# Editing an antibody Fv against a phage tail assembly protein

The target is a phage tail assembly protein from Betaproteobacteria, possibly a single domain of it.

Target sequence: MTKITLKKPIKTPSGEVKAITLTREPTRRDLKAAQQITSNEEDQVWHMICSLSAEKLTIEDTEELTLADMRQVMDTFRKVSGLGD

Starting Fv, with VH and VL each numbered sequentially: VH: QVQLVQSGGEVKKPGASVKVSCKASGYDFDDEEISWVRQAPGQGLEWMGWIDPEKGETNYEQKFQGRVTMTTDTSTGTAYMELRSLTSDDTAVYYCARMVTSFLEAILFGGEYVWGQGTTVTVSS VL: DIQLTQSPDSLAVSLGERATINCKSSQSLLSYKSGFSPLAWYQQKPGQPPKLLIYWDFLRFSGVPDRFSGSGSGTDFTLTISSLQAEDVAVYYCQQSYDGTYTFGGGTKVDIK

Backbone model:
Amino acid sequence: MTKITLKKPIKTPSGEVKAITLTREPTRRDLKAAQQITSNEEDQVWHMICSLSAEKLTIEDTEELTLADMRQVMDTFRKVSGLGD
Amino acid sequence: QVQLVQSGGEVKKPGASVKVSCKASGYDFDDEEISWVRQAPGQGLEWMGWIDPEKGETNYEQKFQGRVTMTTDTSTGTAYMELRSLTSDDTAVYYCARMVTSFLEAILFGGEYVWGQGTTVTVSS
Amino acid sequence: DIQLTQSPDSLAVSLGERATINCKSSQSLLSYKSGFSPLAWYQQKPGQPPKLLIYWDFLRFSGVPDRFSGSGSGTDFTLTISSLQAEDVAVYYCQQSYDGTYTFGGGTKVDIK
Repeated sequence: MTKITLKKPIKTPSGEVKAITLTREPTRRDLKAAQQITSNEEDQVWHMICSLSAEKLTIEDTEELTLADMRQVMDTFRKVSGLGD
Repeated sequence: QVQLVQSGGEVKKPGASVKVSCKASGYDFDDEEISWVRQAPGQGLEWMGWIDPEKGETNYEQKFQGRVTMTTDTSTGTAYMELRSLTSDDTAVYYCARMVTSFLEAILFGGEYVWGQGTTVTVSS
Repeated sequence: DIQLTQSPDSLAVSLGERATINCKSSQSLLSYKSGFSPLAWYQQKPGQPPKLLIYWDFLRFSGVPDRFSGSGSGTDFTLTISSLQAEDVAVYYCQQSYDGTYTFGGGTKVDIK
């Protein structure tokens, strides 16, 4: 479980989100589920991030991230995925 | 560890052909495209094309279309680039490289993005 | 064909100061609604192959020091070295992979003033 504190909280229909918590490692099942939703690879990643989030983020919620916070979220997702140095 | 090891330098006469090899190790050769990039003395990097080892599919830069052939030997994990009808303008260092191509790969698979050591091809009389 | 134009052609920067390198694309490279693109930055030192620094606009490759950062807007991209070190003397190239072809910028030479 890995927590990313946002520099700029985002506002969602269900309230303000100040952090994104990735609750587990992504699995092959997560990837396949994302691929069934969209063929766009970047959207596949966001679907996986959302499905791992304790905050139950939607794809639409992620559009409110600043680019700085987006970078932090993506870097953390890479590390949680166990992808290489 | 991932490595791309290229064949040694060559000296060619105008009108000849050259075939440069690039042996991959430390990853599944079929998984990713291999690009070829050249650099003339004192000049920038020039992409020549890529080959998909699994499908044998190629994509050549327009400038090289008709003069270049890229192939692979999956049993040895080796990529080849043949450039025909050489002129002095083809004098360059030729690199094979595994370059970033997709967002999903960059995020999920990380970074086995390496370049070969380069092969100097000199075209002179 | 996508063309990448780098500026400046060369710059000299004092040790510990910021170096800024620009890359402009002839067309938008946006592949995602959040504003990043399949654009990479490479460092090349004399006699060596290029070394990947940044990919997909802003992602720092493994082992690359934090002083290197990338940003972009789909057509205008910047590589920033926040505090130039002696080992950063090199030529820097941007490279796109948007449309199944790859093209490089013309390069930017960075020297110590």

Every structure and outcome here is a computer prediction, and none has been tested in the laboratory.

## 1. VL K33F and VL L59Q

The edits VL K33F and VL L59Q are predicted to impair binding relative to the template, the best design so far and here the starting Fv. VL Lys33 in CDR-L1 only grazes the target's Glu63, and VL Leu59 in CDR-L2 its Asp75. The edited Fv cannot be placed reliably, and such faint contacts do little to explain why.

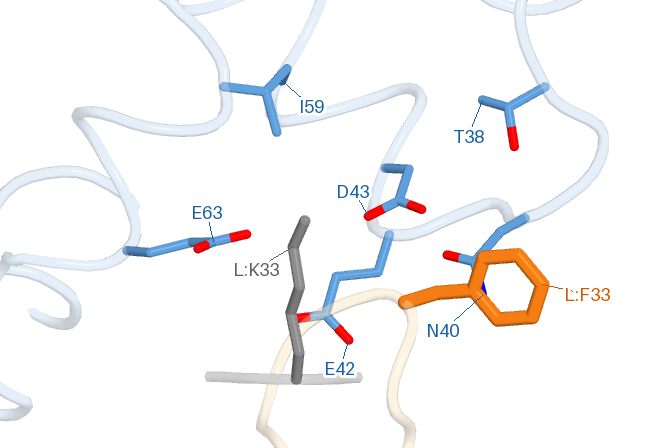
VL K33F overlaid on the template's pose near the target's Asn40, Glu42, Asp43 and Glu63, with the old side chain gray, the new one orange and target residues blue. Throughout, dashed lines are the polar contacts of just the one model drawn; only those that persist from model to model count as bonds in the text.

## 2. VH F103Y and VL R60I

With VH F103Y and VL R60I, the modelled interaction gets much weaker. VH Phe103 in CDR-H3 rests against the target's Glu42, Val45 and Met74, while VL Arg60 in CDR-L2 just brushes its Arg78. No dependable binding arrangement emerges. Tyrosine's hydroxyl may be costly to bury beside valine and methionine, though the lost arginine could also matter.

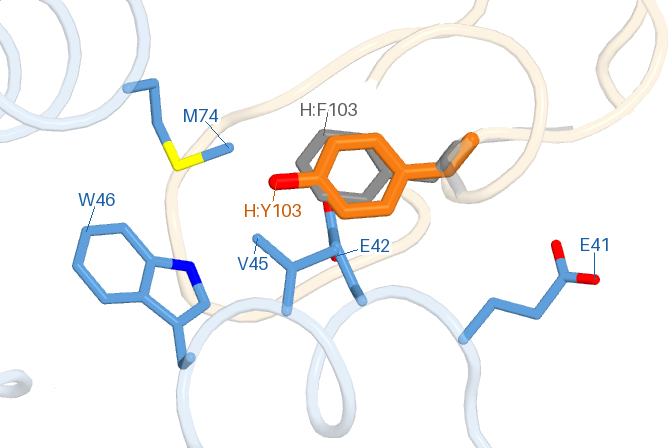
VH F103Y with the target's Glu41, Glu42, Val45, Trp46 and Met74.

## 3. VH F109Y and VL F58D

Combining VH F109Y and VL F58D is predicted to improve binding greatly, and this design becomes the template. VH residue 109 in CDR-H3 skims the target's Leu83 before and after. In CDR-L2, VL Phe58 lies against the target's Arg71 and Met74, whereas VL Asp58 forms a salt bridge with Arg71. That charge pairing plausibly outweighs repulsion from the target's nearby Asp75, although neither edit is tested alone.

Other contacts shift too. VL Tyr32 gains the target's Leu67, and VL Lys33 its Asn40 and Glu42, while VH Ile107 loses the target's Met74 and VL Phe36 its Met70.

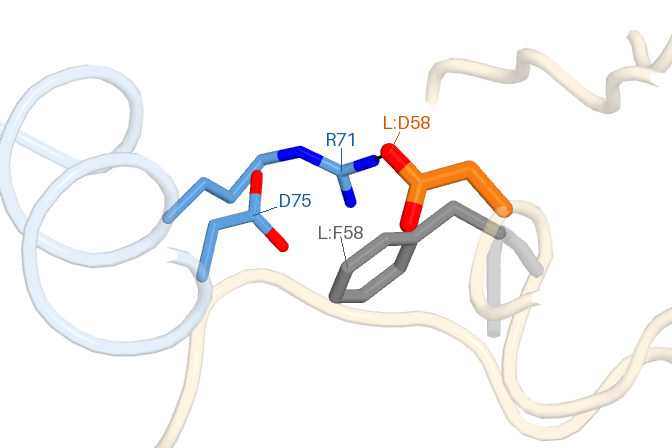
VL F58D with the target's Arg71 and Asp75, the old binder overlaid on the new pose.

## 4. VH L104F and VL L30E

A design carrying VH L104F and VL L30E is far less likely to bind, by the model. VH Leu104 in CDR-H3 nestles against the target's Leu31 and Glu41, and its backbone hydrogen-bonds to Glu41. VL Leu30 in CDR-L1 lightly meets the target's Leu67. The new complex is too uncertain to read, but the ring may crowd its site, and glutamate is a poor partner for leucine.

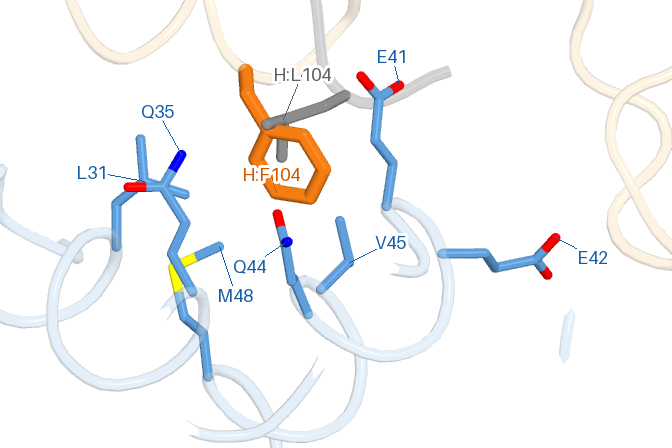
VH L104F with the target's Leu31, Gln35, Glu41, Val45 and Met48.

## 5. VH I107F and VL Y32L

The modelled interaction gets weaker with VH I107F and VL Y32L. VH Ile107 in CDR-H3 contacts the target's Val45, Phe77 and Arg78, but phenylalanine keeps only Arg78, and the backbone hydrogen bond from VH Ala106 to Arg78 disappears. VL Leu32 in CDR-L1 still meets the target's Leu67. VH Phe103 picks up the target's Glu41 and VL Trp56 its Glu42, apparently too little compensation. The ring probably fits the hydrophobic surface less well than isoleucine.

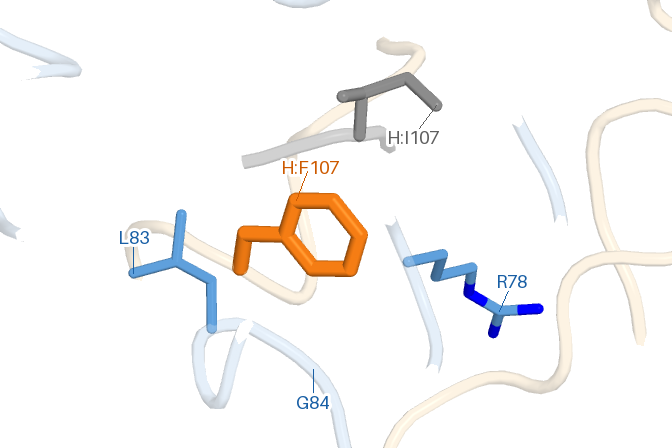
VH I107F with the target's Arg78, Leu83 and Gly84, the old binder overlaid on the new pose.

## 6. VH Y109N and VL S31R

Together, VH Y109N and VL S31R are predicted to impair binding severely. VH Tyr109 has only marginal contact with the target's Leu83, whereas VL Ser31 in CDR-L1 hydrogen-bonds to its Glu42. The model finds no convincing placement afterwards. Arginine complements glutamate in charge, but may be too long to replace a short serine contact.

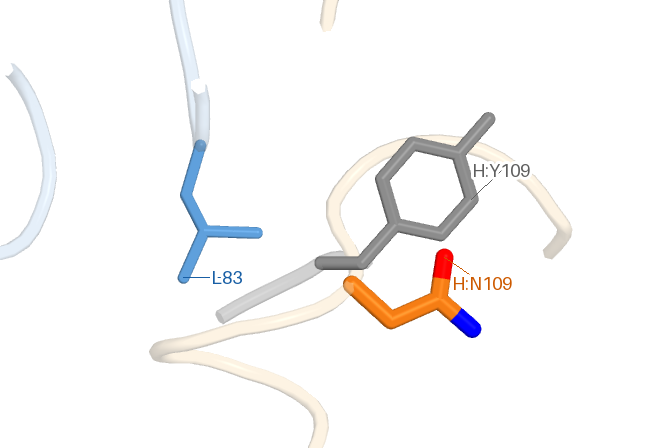
VH Y109N with the target's Leu83.

## 7. VL L30A and VL S31K

Pairing VL L30A with VL S31K makes the Fv much less likely to bind, by the model. Alanine shortens the side chain that grazes the target's Leu67, and lysine replaces the hydroxyl bonded to its Glu42. The binding geometry becomes uncertain. A long, positive residue at VL 31 again accompanies a loss, suggesting that fit matters more here than charge.

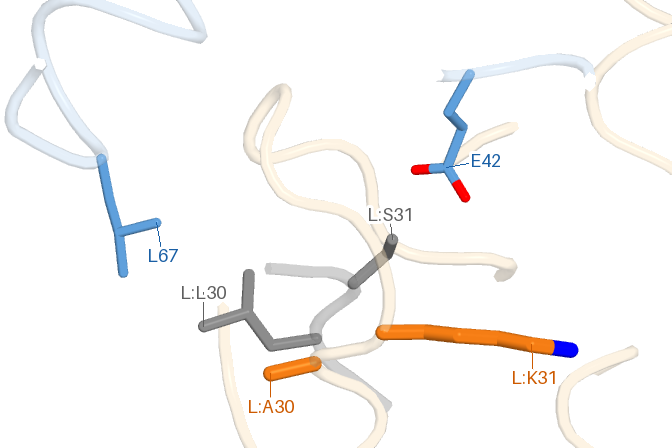
VL L30A and VL S31K overlaid on the template's pose, with the target's Glu42 and Leu67.

## 8. VH E105M and VH Y109V

The edits VH E105M and VH Y109V leave predicted binding about the same, so the template stays. Both original CDR-H3 residues only brush the target's Leu83. VH Met105 makes no lasting contact, while VH Val109 settles against that leucine. Closer hydrophobic contact at this edge seems to bring little, unless the two edits cancel.

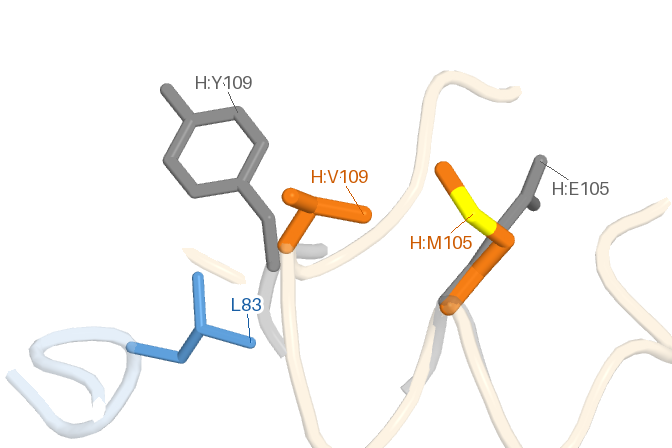
VH E105M and VH Y109V with the target's Leu83.

## 9. VL Y32L and VL G35Y

With VL Y32L and VL G35Y, binding is predicted to be greatly impaired. In the template's CDR-L1, VL Tyr32 leans on the target's Leu67, and the backbone of VL Gly35 hydrogen-bonds to its Arg71. The edited complex is poorly defined. Since VL Leu32 keeps its contact in design 5, suspicion falls on replacing glycine, which permits close approaches and unusual backbone turns.

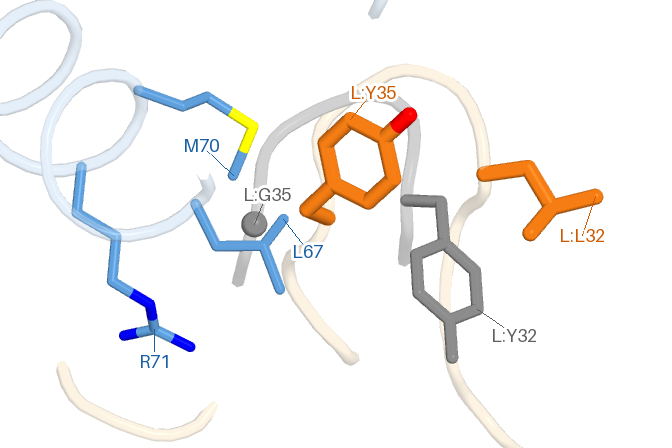
VL Y32L and VL G35Y with the target's Leu67, Met70 and Arg71.

## 10. VH S102K and VH F103R

Introducing VH S102K and VH F103R makes the modelled interaction far weaker. In CDR-H3, the VH Ser102 side chain and VH Phe103 backbone hydrogen-bond to the target's Glu41, and the ring covers its Glu42, Val45 and Met74. No trustworthy arrangement remains. Nearby glutamates might seem to invite positive charges, but these edits sacrifice a compact hydrogen-bond donor and a hydrophobic ring.

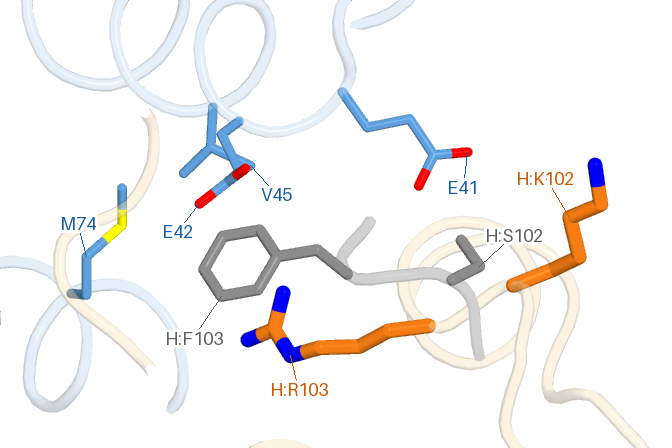
VH S102K and VH F103R overlaid on the template's pose, with the target's Glu41, Glu42, Val45 and Met74.

## 11. VL S31K and VL R60K

After VL S31K and VL R60K, the Fv is far less likely to bind, by the model. VL Ser31 bonds to the target's Glu42, while VL Arg60 makes a backbone hydrogen bond to its Arg78 and a salt bridge with its Asp85. Neither lysine holds a stable contact, so keeping the charge at VL 60 does not keep the interaction.

VL Tyr32 moves from the target's Leu67 to Glu42, and VL Lys33 loses the target's Asn40 while gaining a backbone bond to Glu42. VH Ala106 also loses its bond to the target's Arg78, suggesting a disturbance beyond the edited loops.

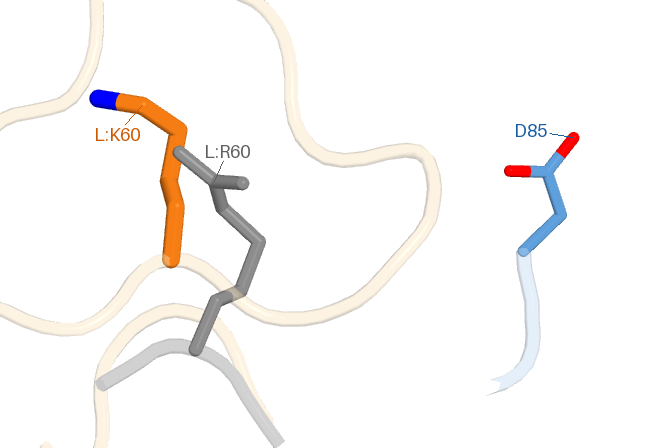
VL R60K with the target's Asp85.

## 12. VL S31G and VL F36D

The pair VL S31G and VL F36D is predicted to impair binding sharply. Glycine removes the hydroxyl that bonds to the target's Glu42, and aspartate replaces a CDR-L1 ring lying across its Arg71 and Met74. The model cannot settle on a placement. The phenylalanine-to-aspartate swap echoes design 3, but here it may strip away needed hydrophobic cover.

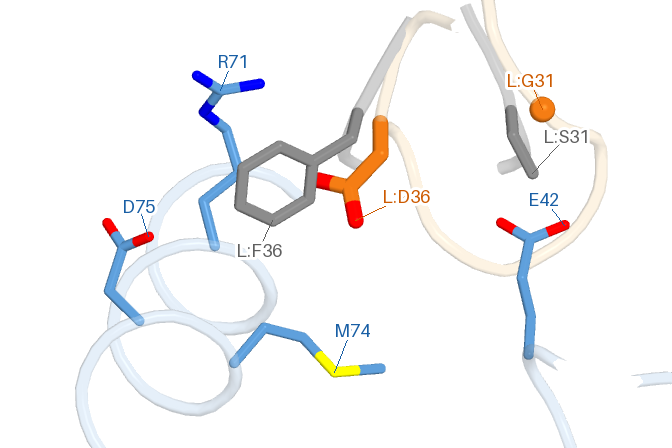
VL S31G and VL F36D overlaid on the template's pose, with the target's Glu42, Arg71, Met74 and Asp75.

## 13. VL D57K and VL R60P

The modelled interaction becomes much weaker with VL D57K and VL R60P. In CDR-L2, VL Asp57 forms a salt bridge with the target's Arg71, and VL Arg60 engages its Arg78 and Asp85. The resulting geometry is unreliable. Lysine would turn attraction to Arg71 into repulsion, while proline removes a charge and constrains the backbone.

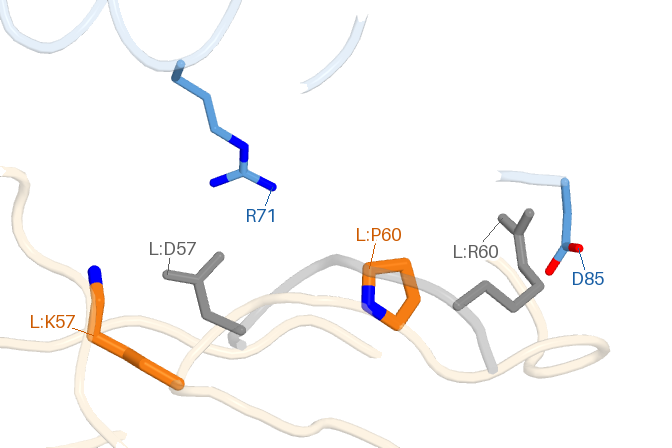
VL D57K and VL R60P with the target's Arg71 and Asp85.

## 14. VH L104F and VL G35D

By the model, VH L104F with VL G35D is much less likely to bind. The edits replace the leucine against the target's Leu31 and Glu41, and the glycine whose backbone bonds to its Arg71. No clear binding mode appears. Aspartate could in principle attract Arg71, but any side chain may hinder that close approach, and the ring at VH 104 remains suspect from design 4.

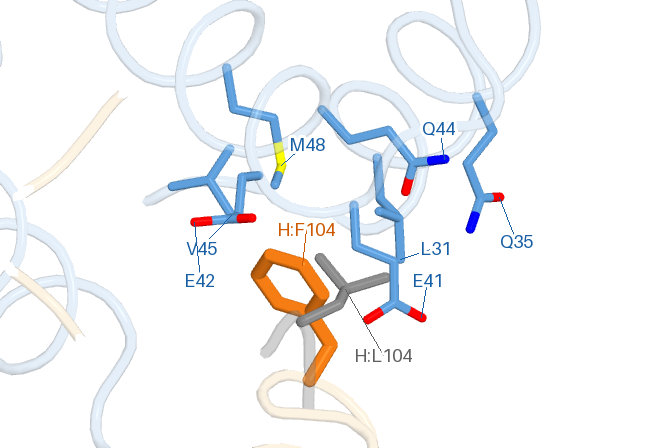
VH L104F overlaid on the template's pose, with the target's Leu31, Glu41, Val45 and Met48.

## 15. VH L104T and VL R60Y

Making VH L104T and VL R60Y is predicted to impair binding heavily, leaving the complex ill-defined. Threonine offers less hydrophobic surface to the target's Leu31, and tyrosine cannot form a salt bridge with its Asp85. Both larger and smaller replacements at VH 104 accompany losses, which hints that leucine's shape matters, though each comes with another edit.

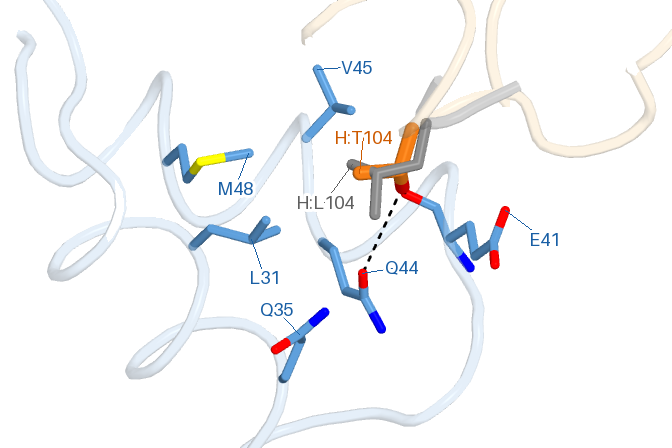
VH L104T with the target's Leu31, Gln35, Glu41, Val45 and Met48.

## 16. VH L108I and VL G35M

With VH L108I and VL G35M, the modelled interaction gets far weaker. VH Leu108 in CDR-H3 sits among the target's Leu31, Met48 and Phe77, and the Fv can no longer be positioned with confidence. Isoleucine branches closer to the backbone and might fit poorly. However, losing VL Gly35 and its close approach to the target's Arg71 could suffice, since aromatic and acidic replacements also accompany large losses.

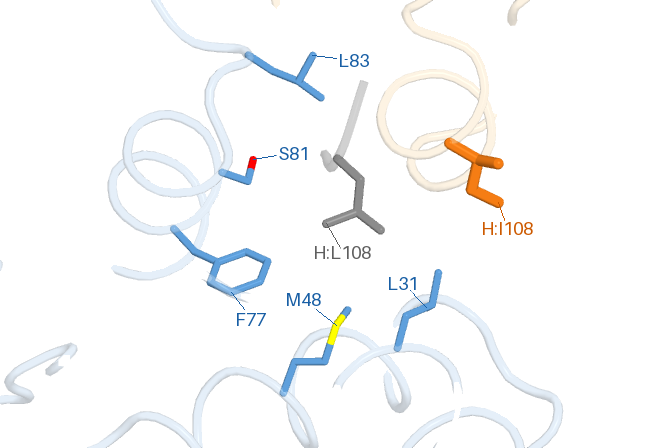
VH L108I overlaid on the template's pose, with the target's Leu31, Met48, Phe77, Ser81 and Leu83.

## 17. VH Y109G and VL K33R

Together, VH Y109G and VL K33R are predicted to improve binding, and this design becomes the template. VH Gly109 still skims the target's Leu83. VL Arg33 keeps lysine's contacts with the target's Asn40, Glu42 and Asp43, including the Asp43 salt bridge, and a backbone hydrogen bond to its Trp46. VL Trp56 gains contact with the target's Glu42. Arginine's broad charged group may suit this acidic patch, or glycine may relax CDR-H3, but the nearly unchanged contacts do not decide it.

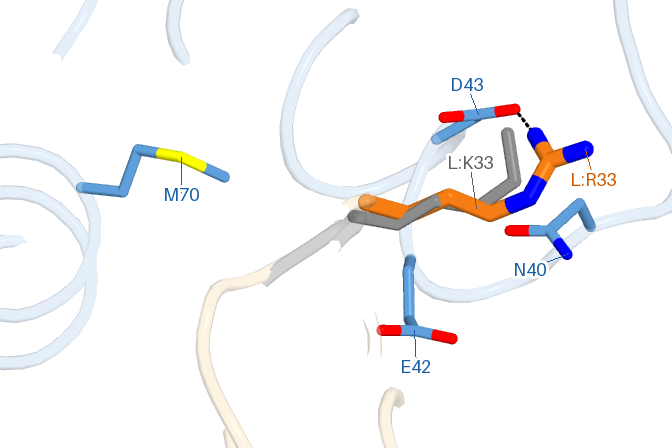
VL K33R with the target's Asn40, Glu42, Asp43 and Met70.

## 18. VH G109M and VL L59I

A design with VH G109M and VL L59I is less likely to bind, by the model. VH Met109 loses glycine's faint contact with the target's Leu83, while VL Ile59 lies against its Arg78 just as leucine does. VH Leu108 also loses the target's Met48, so a small shift in CDR-H3 may be responsible. Bulk alone is an unlikely cause, since tyrosine is accommodated at VH 109.

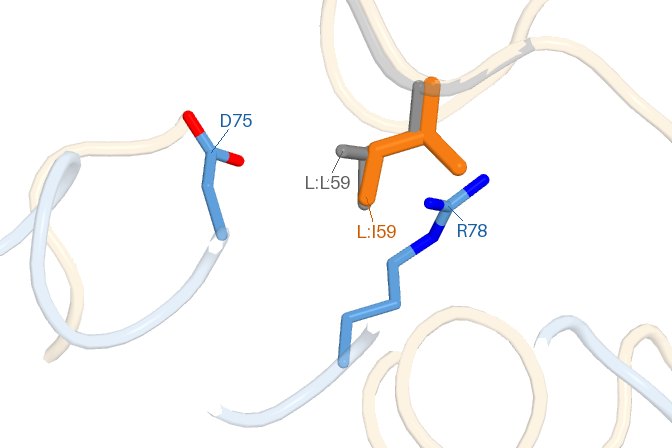
VL L59I with the target's Asp75 and Arg78.

## What the predictions favor

Design 17 is the best overall, carrying VH F109G, VL K33R and VL F58D relative to the start. It is predicted to bind far better than the starting Fv, and its interface is modelled with confidence.

Final Fv: VH: QVQLVQSGGEVKKPGASVKVSCKASGYDFDDEEISWVRQAPGQGLEWMGWIDPEKGETNYEQKFQGRVTMTTDTSTGTAYMELRSLTSDDTAVYYCARMVTSFLEAILGGGEYVWGQGTTVTVSS VL: DIQLTQSPDSLAVSLGERATINCKSSQSLLSYRSGFSPLAWYQQKPGQPPKLLIYWDDLRFSGVPDRFSGSGSGTDFTLTISSLQAEDVAVYYCQQSYDGTYTFGGGTKVDIK

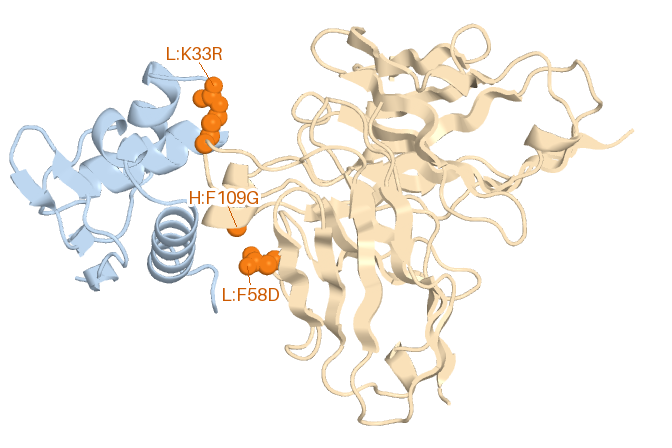
The final complex, with the target pale blue, the binder pale orange and side chains that differ from the start shown as orange spheres.

The predictions favor hydrophobic CDR-H3 side chains against the target's helices: VH Phe103 on Val45 and Met74, VH Leu104 on Leu31, VH Ile107 on Val45 and Phe77, and VH Leu108 on Leu31, Met48 and Phe77. VL Phe36 adds cover over the target's Arg71 and Met74. VH 109 is more tolerant, with glycine in the best design.

Around this core, the model prefers small hydrogen-bonding residues and well-placed charges. VH Ser102 serves the target's Glu41, VL Ser31 and Ser34 its Glu42, and VL Arg33 its Asp43. The target's Arg71 takes salt bridges from VL Asp57 and Asp58 and a backbone bond from VL Gly35. Its Arg78 bonds to the backbones of VH Ala106 and VL Arg60, and every replacement of that VL arginine accompanies a large predicted loss.

Because the edits come in pairs, individual preferences remain inferences. The predictions argue against reshaping the hydrophobic core or making it polar, adding a side chain at VL 35, placing positive charge opposite the target's Arg71, and swapping the serines at VH 102 and VL 31 for long basic residues simply because a glutamate is near.